Reading an antibody interface with RidA

The target is enamine deaminase RidA, of the YjgF/YER057c/UK114 family, from Streptomyces. The binder is an antibody Fv, numbered sequentially along each chain. Every structure and binding outcome here comes from computation, not experiment.

Target sequence: MSSSDSGVRRISSGGPYEDVIGYSRAVALPNGLVLVSGCTAADAGGPYDQTVKAFEAAFKALAEAGMGPEHVVRTRMYLTHARDVDEVGRAHKTLFDAVRPASSMIIVNGFVDPGMVVEVEVEAFKEVEG

Starting design: VH: QVQLLESGAELARPGASVKLSCKASGYGVDTFYIQWVRQRPGQGLEWIGAIRFGSGYARYSQKFKGKATLTADTSSSTASMQLSSLASEDSAVYYCARSKVMFDYWGQGTSVTVSS VL: DIQMTQSPSSLSASLGGKVTITCKANQDVLIFVAWYQHKPGKGPRLLIYYAELLHSGISSRFSGSGSGRDYSFSISNLEPEDAATYYCLQKDDDSYTFGGGTKLEIK

Modelled complex:
């Protein structure tokens, strides 16, 4: 956990690519905004399962910032196949029906691992105590 | 602080109806469901149904379709459950709970007793 | 319909000890499991949700884990106030299902 000197906290998940390409799992800003890097779960099965497990990884990062799924204000889902939109959408509804974040689904050409069918990004917000 | 205040205990005859209320305070209710759960004497918890404030969208456990009717009034922050055609097996404590992700805050419970 | 088989139905343990309670689903439920504490005369209290996330204000003595069909809930460093009935709760698209409950007694 980085110093609060600048007010920005950088959260690591210990993943192998963080040091290779120079990124954080999440970045917490002093104004209460948390940005979570893209998460995937290639080993989780089909599109529904991969979406849920990918968001689970994002939620673990939010927990290190003192937040949970209820604080999510933005989701982005990147899919490799348009046929998967309904299953990815169903997973999103199961997770966020009452939370109702701003959301996007975007079809992309593919991912590095052919087993990946979805990647998710999360932005969360919690009011800072005065 | 988040609070759910349930209406008082009910005593009813078989075949009657009762209406239970759950008043929410300490948060903005717009995006939350109110969930209803019962516990019969000596038994575990049973989910009855859920209603969303604003839209009034309601879902019911199959067991409670036709038994329970849920309504919600956003302006008074009050959700209600009407139980109809009461029978002795409907004697229980009935809880309301709010949910956004999961049932995170619960009321104190309302006892309903159905006796001839 | 999803069914949750919770075990044991009751259990007794000593102060300072650790207990583990399990719920097994009849199908894969991913992360959609929560754990509740229920004391007589009070509404249930959320402890763990989405299998392993600690609810705000809940002690880290409580923990959850699991995947697929098999889920576990543990309490470490047992305190007298941990005497209660504990329930798992499963969420699916249309409904919720409670486990049968586990009554925990502290000796």
């Amino acid at each position: 956990m980085s110093s609060s000197d600048s007010g920005v906290r950088r959260i690591s998940s210990g993943g192998p690519y963080e040091d290779v390409i120079g990124y954080s799992r999440a970045v917490a800003l002093p104004n209460g905004l948390v940005l979570v890097s893209g998460c995937t779960a290639a080993d989780a099965g089909g599109p529904y399962d991969q979406t849920v497990k990918a968001f689970e990884a994002a939620f673990k990062a939010l927990a290190e910032a003192g937040m949970g799924p209820e604080h999510v204000v933005r989701t982005r889902m990147y899919l490799t196949h348009a046929r998967d939109v309904d299953e990815v959408g169903r997973a999103h509804k199961t997770l966020f029906d009452a939370v109702r974040p701003a959301s996007s689904m975007i079809i992309v050409n593919g991912f590095v691992d052919p087993g990946m069918v979805v990647e998710v990004e999360v932005e969360a917000f919690k009011e800072v105590e005065g | 602080q988040v609070q759910l205040l349930e209406s008082g205990a009910e005593l009813a005859r078989p075949g009657a109806s009762v209406k239970l209320s759950c008043k929410a305070s300490g948060y903005g209710v717009d995006t939350f469901y109110i969930q209803w759960v019962r516990q019969r004497p000596g038994q575990g918890l049973e989910w009855i149904g859920a209603i969303r404030f604003g839209s009034g969208y309601a879902r019911y456990s199959q067991k409670f379709k036709g038994k329970a009717t849920l309504t919600a009034d956003t302006s008074s922050s009050t959700a209600s459950m009407q139980l109809s055609s009461l029978a002795s097996e409907d004697s229980a404590v009935y809880y309301c709970a709010r949910s956004k992700v999961m049932f995170d805050y619960w009321g104190q419970g309302t006892s309903v007793t159905v006796s001839s | 319909d999803i069914q949750m088989t919770q075990s044991p139905s009751s259990l007794s343990a000593s102060l300072g000890g650790k207990v583990t309670i399990t719920c097994k689903a009849n199908q894969d439920v991913l992360i959609f499991v929560a754990w509740y504490q229920h004391k007589p005369g009070k509404g249930p209290r959320l402890l763990i949700y989405y299998a392993e996330l600690l609810h705000s204000g809940i002690s880290s003595r409580f923990s959850g884990s699991g995947s697929g069909r098999d889920y576990s809930f543990s309490i470490s460093n047992l305190e007298p106030e941990d005497a209660a009935t504990y329930y798992c709760l499963q969420k699916d698209d249309d409904s919720y299902t409670f486990g049968g409950g586990t009554k925990l007694e502290i000796k």

The starting design sits on a mostly helical surface. Its light-chain loops cover target V52, F59, P69, T94 and L95, with salt bridges to K60 and R90, while its heavy-chain loops meet P69, E70 and D97 through V99. Each design is compared with the parent sequence, the best so far.

Heavy-chain Y33, in CDR-H1, hydrogen-bonds to target D97 and rests against D97 and A98. Is Y33->W predicted to bind more or less avidly than the parent sequence? Less avidly. Tryptophan only grazes both residues and loses the hydrogen bond, suggesting that tyrosine's hydroxyl and smaller ring fit better.

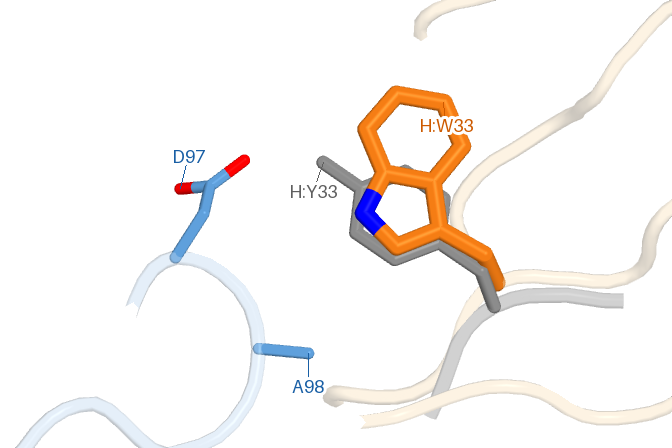
Heavy-chain Y33->W beside D97 and A98, with the old side chain gray, the new one orange and target residues blue. Throughout, dashed lines are the polar contacts of just the one model drawn; some don't hold up in repeat predictions, and the text doesn't count them.

Heavy-chain V101, in CDR-H3, leans on target P69 and E70. True or false: V101->S binds about as well as the parent sequence? True, as modelled. Serine only brushes P69, E70 and V99, but heavy-chain R52 gains a hydrogen bond to target D97's backbone and heavy-chain K100 reaches E70, perhaps compensating.

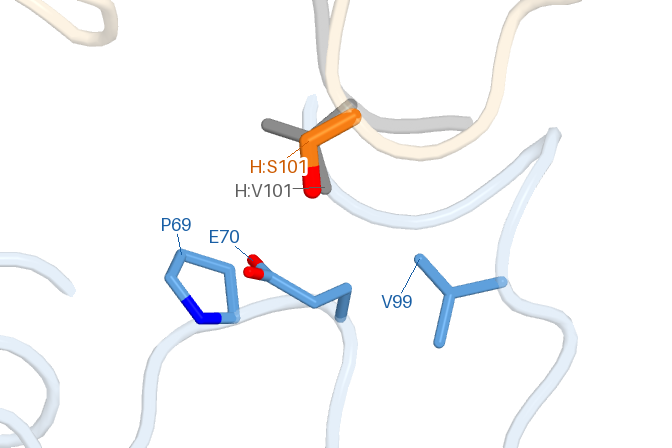
Heavy-chain V101->S with target P69, E70 and V99.

Light-chain Y49, a framework residue, contacts target P69 and hydrogen-bonds to E70. Should Y49->P boost binding? No, expect a steep decline. The variant cannot be placed reliably on the target. Proline lacks the aromatic ring and hydroxyl, and may also distort the strand leading into CDR-L2.

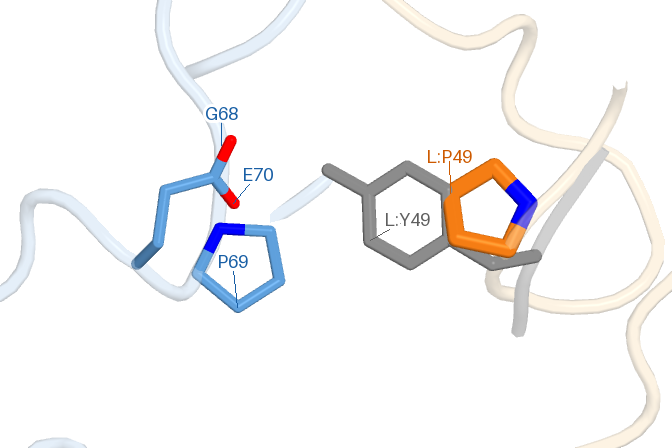
Light-chain Y49->P, overlaid on the earlier pose, with target G68, P69 and E70.

Light-chain D93, in CDR-L3, forms a salt bridge with target R90 and a hydrogen bond with T94. Does D93->E bind more or less avidly? More avidly, by prediction, and it becomes the parent sequence. Glutamate gives up the hydrogen bond but keeps the salt bridge, which its extra length may make more comfortable.

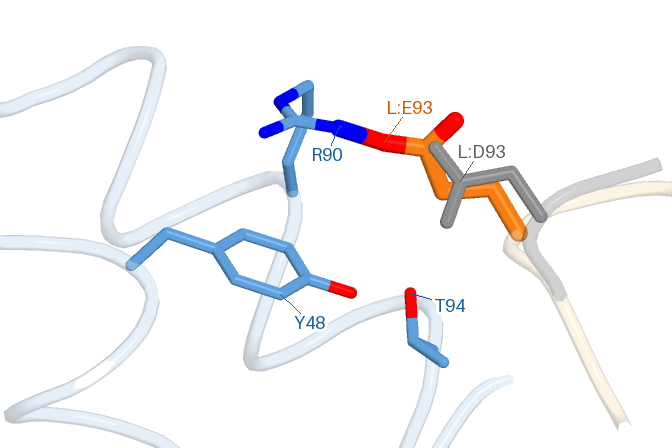
Light-chain D93->E with target Y48, R90 and T94.

Next come heavy-chain R52->E and V101->N with light-chain D92->N. R52, in CDR-H2, lies near the like-charged target R100, V101 contacts P69 and E70, and D92 has no steady partner. True or false: binding stays about equal? False; it is predicted to be far worse. No dependable pose emerges, so contacts cannot show which replacement is responsible.

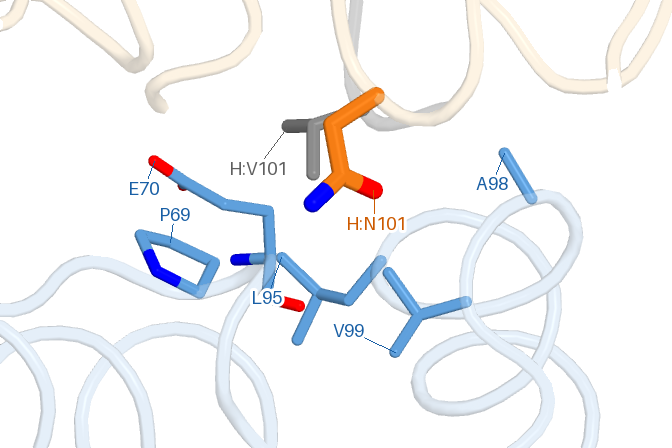
Heavy-chain V101->N with target P69, E70, L95, A98 and V99.

Heavy-chain F32, in CDR-H1, makes no lasting target contact. Should F32->P boost binding? Yes, a boost is predicted, and the replacement is kept. Proline meets target A98, heavy-chain K100 shifts from A98 to E70, and heavy-chain R52 hydrogen-bonds to D97's backbone. Proline's rigid ring may hold the loop in a helpful shape.

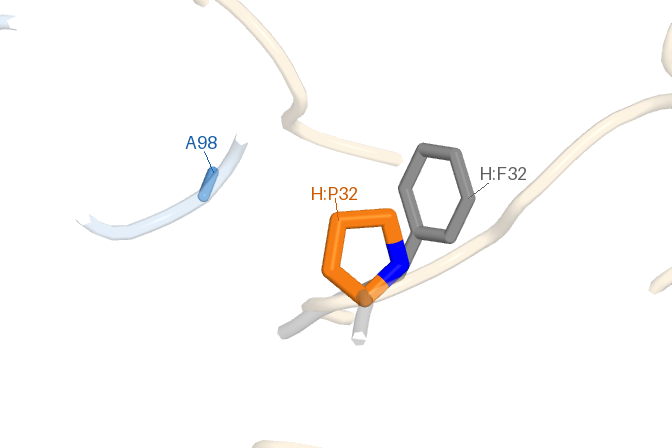
Heavy-chain F32->P with target A98.

Another design combines heavy-chain V101->I with light-chain F32->Y and E93->D. V101 touches target P69 and E70, this F32 (CDR-L1) covers V52, T94 and L95, and E93 pairs with R90. Is binding more or less avid? Less avid, as computed. Tyrosine adds a hydrogen bond to target Y48 and aspartate regains one to T94, but isoleucine loses P69 and light-chain Y49 loses its bond to E70. Undoing the earlier glutamate gain plausibly contributes.

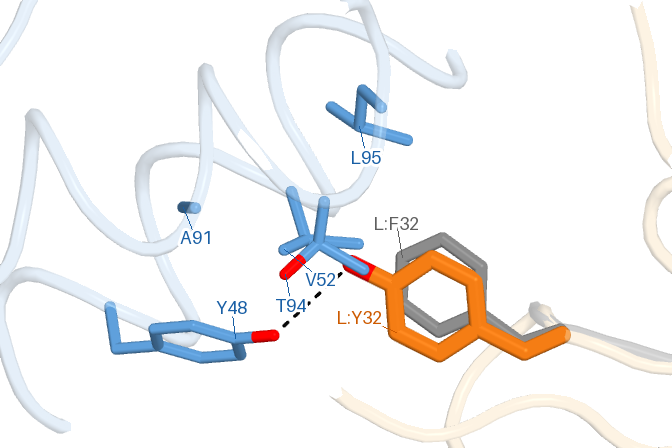
Light-chain F32->Y with target Y48, V52, A91, T94 and L95.

Light-chain H55, in CDR-L2, has no steady target partner. True or false: H55->W leaves binding about equal? True, by prediction, so the parent sequence stays. Tryptophan reaches target E70, but a large ring probably gains little against an acidic side chain.

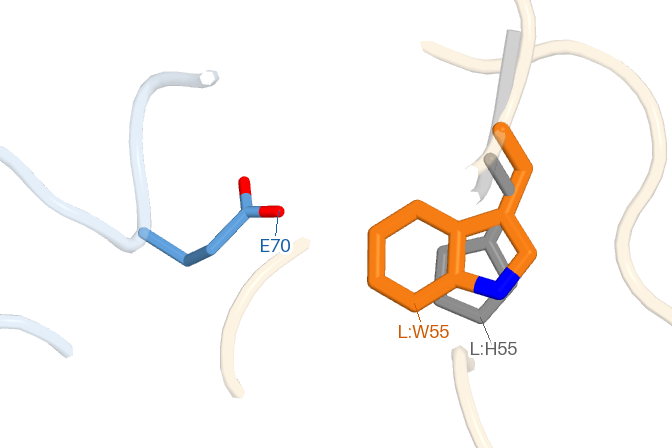
Light-chain H55->W with target E70.

Heavy-chain S55, in CDR-H2, also lacks a steady contact. Should S55->D boost binding? No, expect no real change. Aspartate finds no partner either. Heavy-chain R52 loses its D97 hydrogen bond and its close fit against target R100, suggesting that neither matters much.

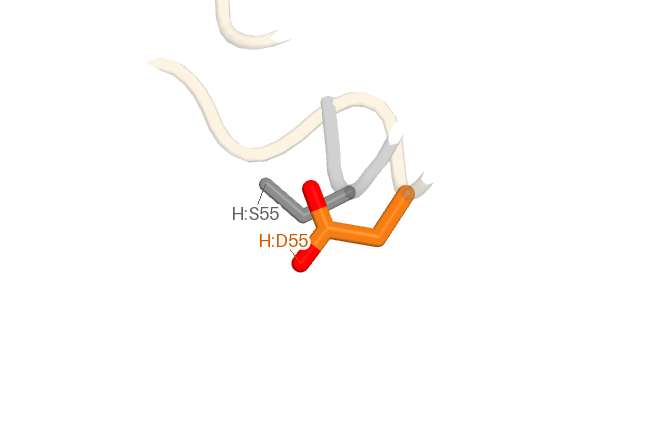
Heavy-chain S55->D, with no target residue near enough to draw.

Now heavy-chain S99->Q and K100->L accompany light-chain D92->G. In CDR-H3, S99 grazes target A98 and K100 lies against E70 and V99, while D92 has no steady contact. Is this design more or less avid? More avid, as modelled, and all three enter the parent sequence. Leucine spans E70, A98 and V99, glutamine still grazes A98, glycine brushes T94, and heavy-chain R52's bond to D97 is lost. Leucine plausibly suits the nonpolar A98 and V99, though its share cannot be separated.

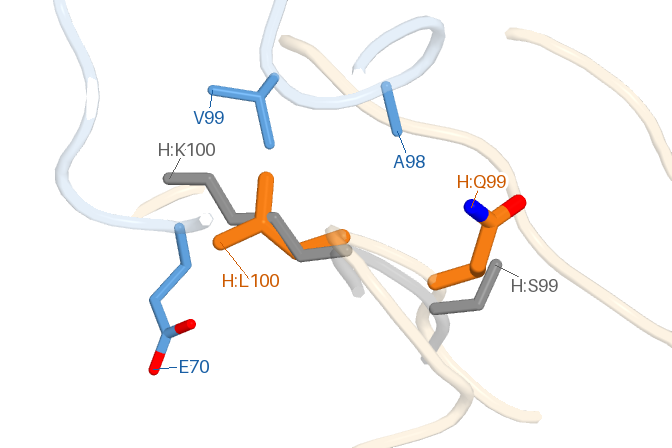
Heavy-chain K100->L and S99->Q with target E70, A98 and V99.

Consider heavy-chain Q99->V with light-chain F32->L and E52->Y. Q99 skims target A98, F32 covers V52, T94 and L95, and E52 (CDR-L2) bridges to K60 near the like-charged E56. True or false: binding stays about equal? False; it is predicted to be worse. Valine still skims A98, leucine hardly reaches T94 and L95, and tyrosine only grazes E56. Both leucine and light-chain I31 lose V52. Thinner packing and the missing salt bridge may each cost something.

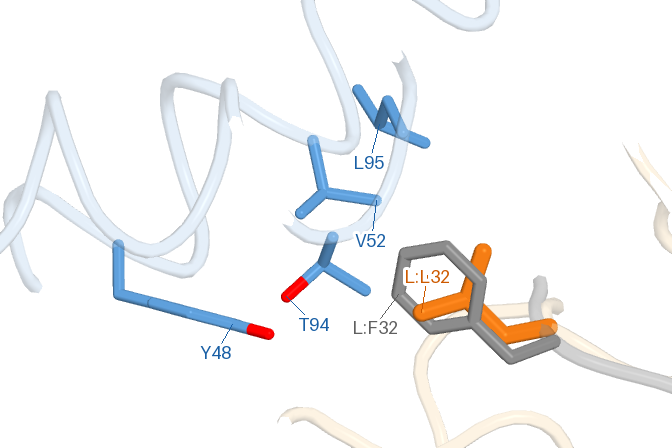
Light-chain F32->L with target Y48, V52, T94 and L95.

Light-chain K91, in CDR-L3, hydrogen-bonds to target T94's backbone. Should K91->R boost binding? No, expect a decline. Arginine keeps both the charge and the bond, so the contacts leave this unexplained.

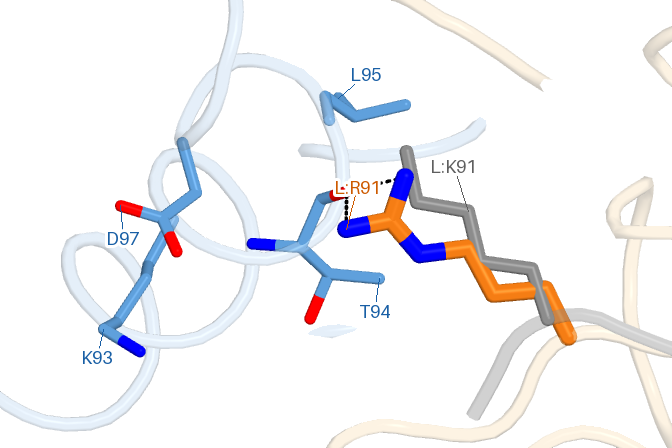
Light-chain K91->R with target K93, T94, L95 and D97.

Heavy-chain T31, in CDR-H1, has no lasting target contact. Is T31->N more or less avid? About equally avid, as computed, and it is not kept. Asparagine makes no steady contact either, which probably explains the tie.

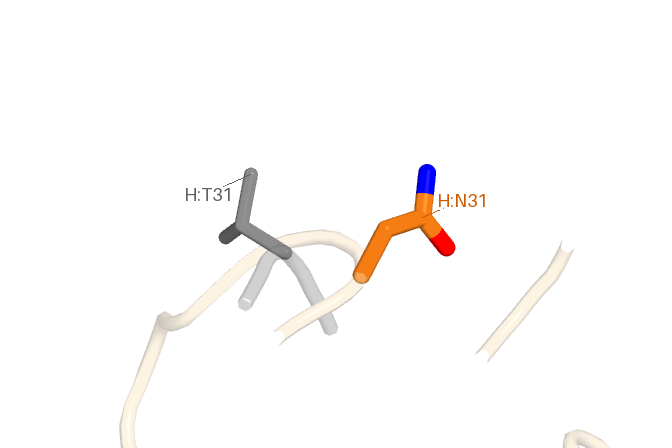
Heavy-chain T31->N, with no target residue in drawing range.

Take heavy-chain L100->F with light-chain Y50->I and E93->Q. L100 spans target E70, A98 and V99; Y50 (CDR-L2) contacts F59, P69 and L95 and hydrogen-bonds to L95's backbone; E93 touches Y48 and pairs with R90. True or false: binding stays about equal? False; it is predicted to be far worse. Phenylalanine keeps leucine's partners, but isoleucine meets only E56 and F59, and neutral glutamine touches R90 without a salt bridge. Light-chain Y49 and heavy-chain V101 also lose their holds on E70. These losses together probably outweigh small gains elsewhere.

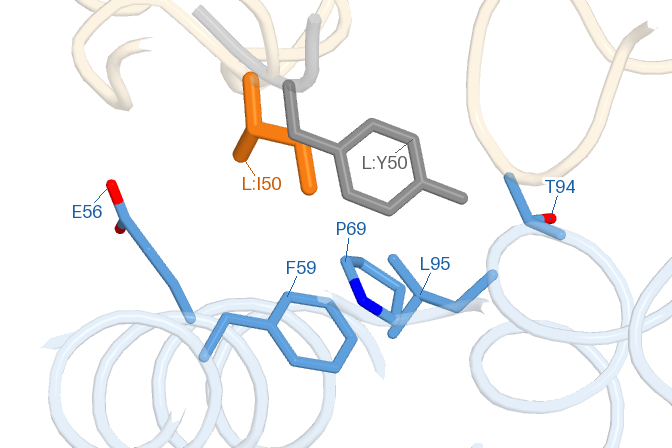
Light-chain Y50->I with target E56, F59, P69, T94 and L95.

Heavy-chain V29, in CDR-H1, makes no steady target contact. Should V29->I boost binding? No, expect little change. Isoleucine is chemically similar and likewise finds no partner, so the parent sequence stands.

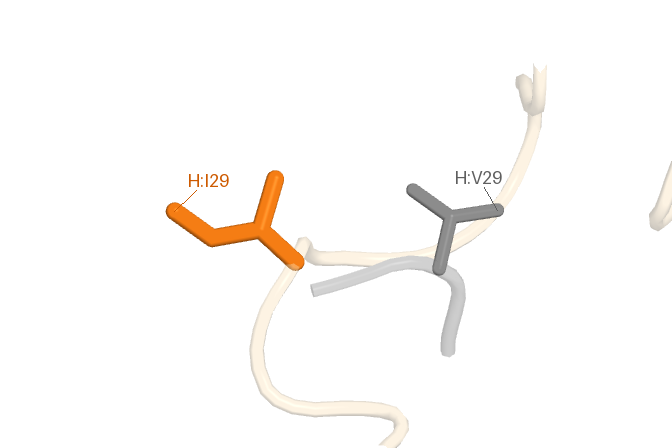
Heavy-chain V29->I, with the old binder overlaid on the new pose and no target residue near enough to draw.

The best design carries heavy-chain F32->P, S99->Q and K100->L with light-chain D92->G and D93->E. Its modelled interface is confident, and it is predicted to bind far better than the start.

Final sequence: VH: QVQLLESGAELARPGASVKLSCKASGYGVDTPYIQWVRQRPGQGLEWIGAIRFGSGYARYSQKFKGKATLTADTSSSTASMQLSSLASEDSAVYYCARQLVMFDYWGQGTSVTVSS VL: DIQMTQSPSSLSASLGGKVTITCKANQDVLIFVAWYQHKPGKGPRLLIYYAELLHSGISSRFSGSGSGRDYSFSISNLEPEDAATYYCLQKGEDSYTFGGGTKLEIK

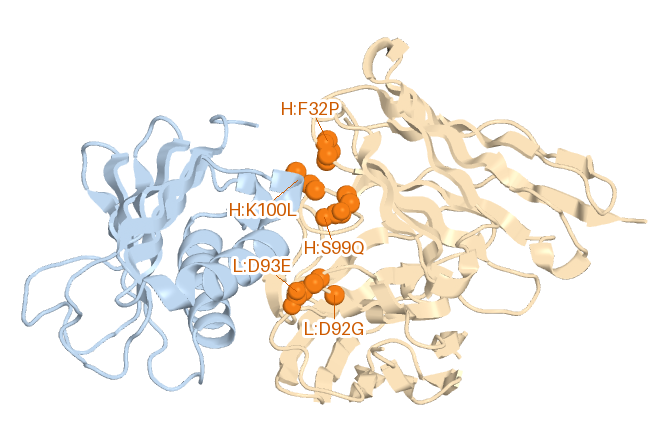
The final complex, with the target pale blue, the binder pale orange and side chains that differ from the start as orange spheres.

The predictions favor tyrosines that both pack and hydrogen-bond: heavy-chain Y33 at target D97, light-chain Y49 at P69 and E70, and light-chain Y50 at F59, P69 and L95. Nonpolar light-chain L30, I31 and F32 cover target V52. For polar partners, they favor light-chain E93 at R90 and K91 at T94's backbone. Proline is favored at heavy-chain 32, and, on evidence from combined replacements only, so are heavy-chain L100 over A98 and V99 and light-chain E52 opposite K60.

They disfavor proline at light-chain 49, tryptophan at heavy-chain 33, arginine at light-chain 91, and combinations that strip away aromatic packing and salt bridges. Heavy-chain 29, 31 and 55 and light-chain 55 tolerate the replacements tried but show no predicted gain.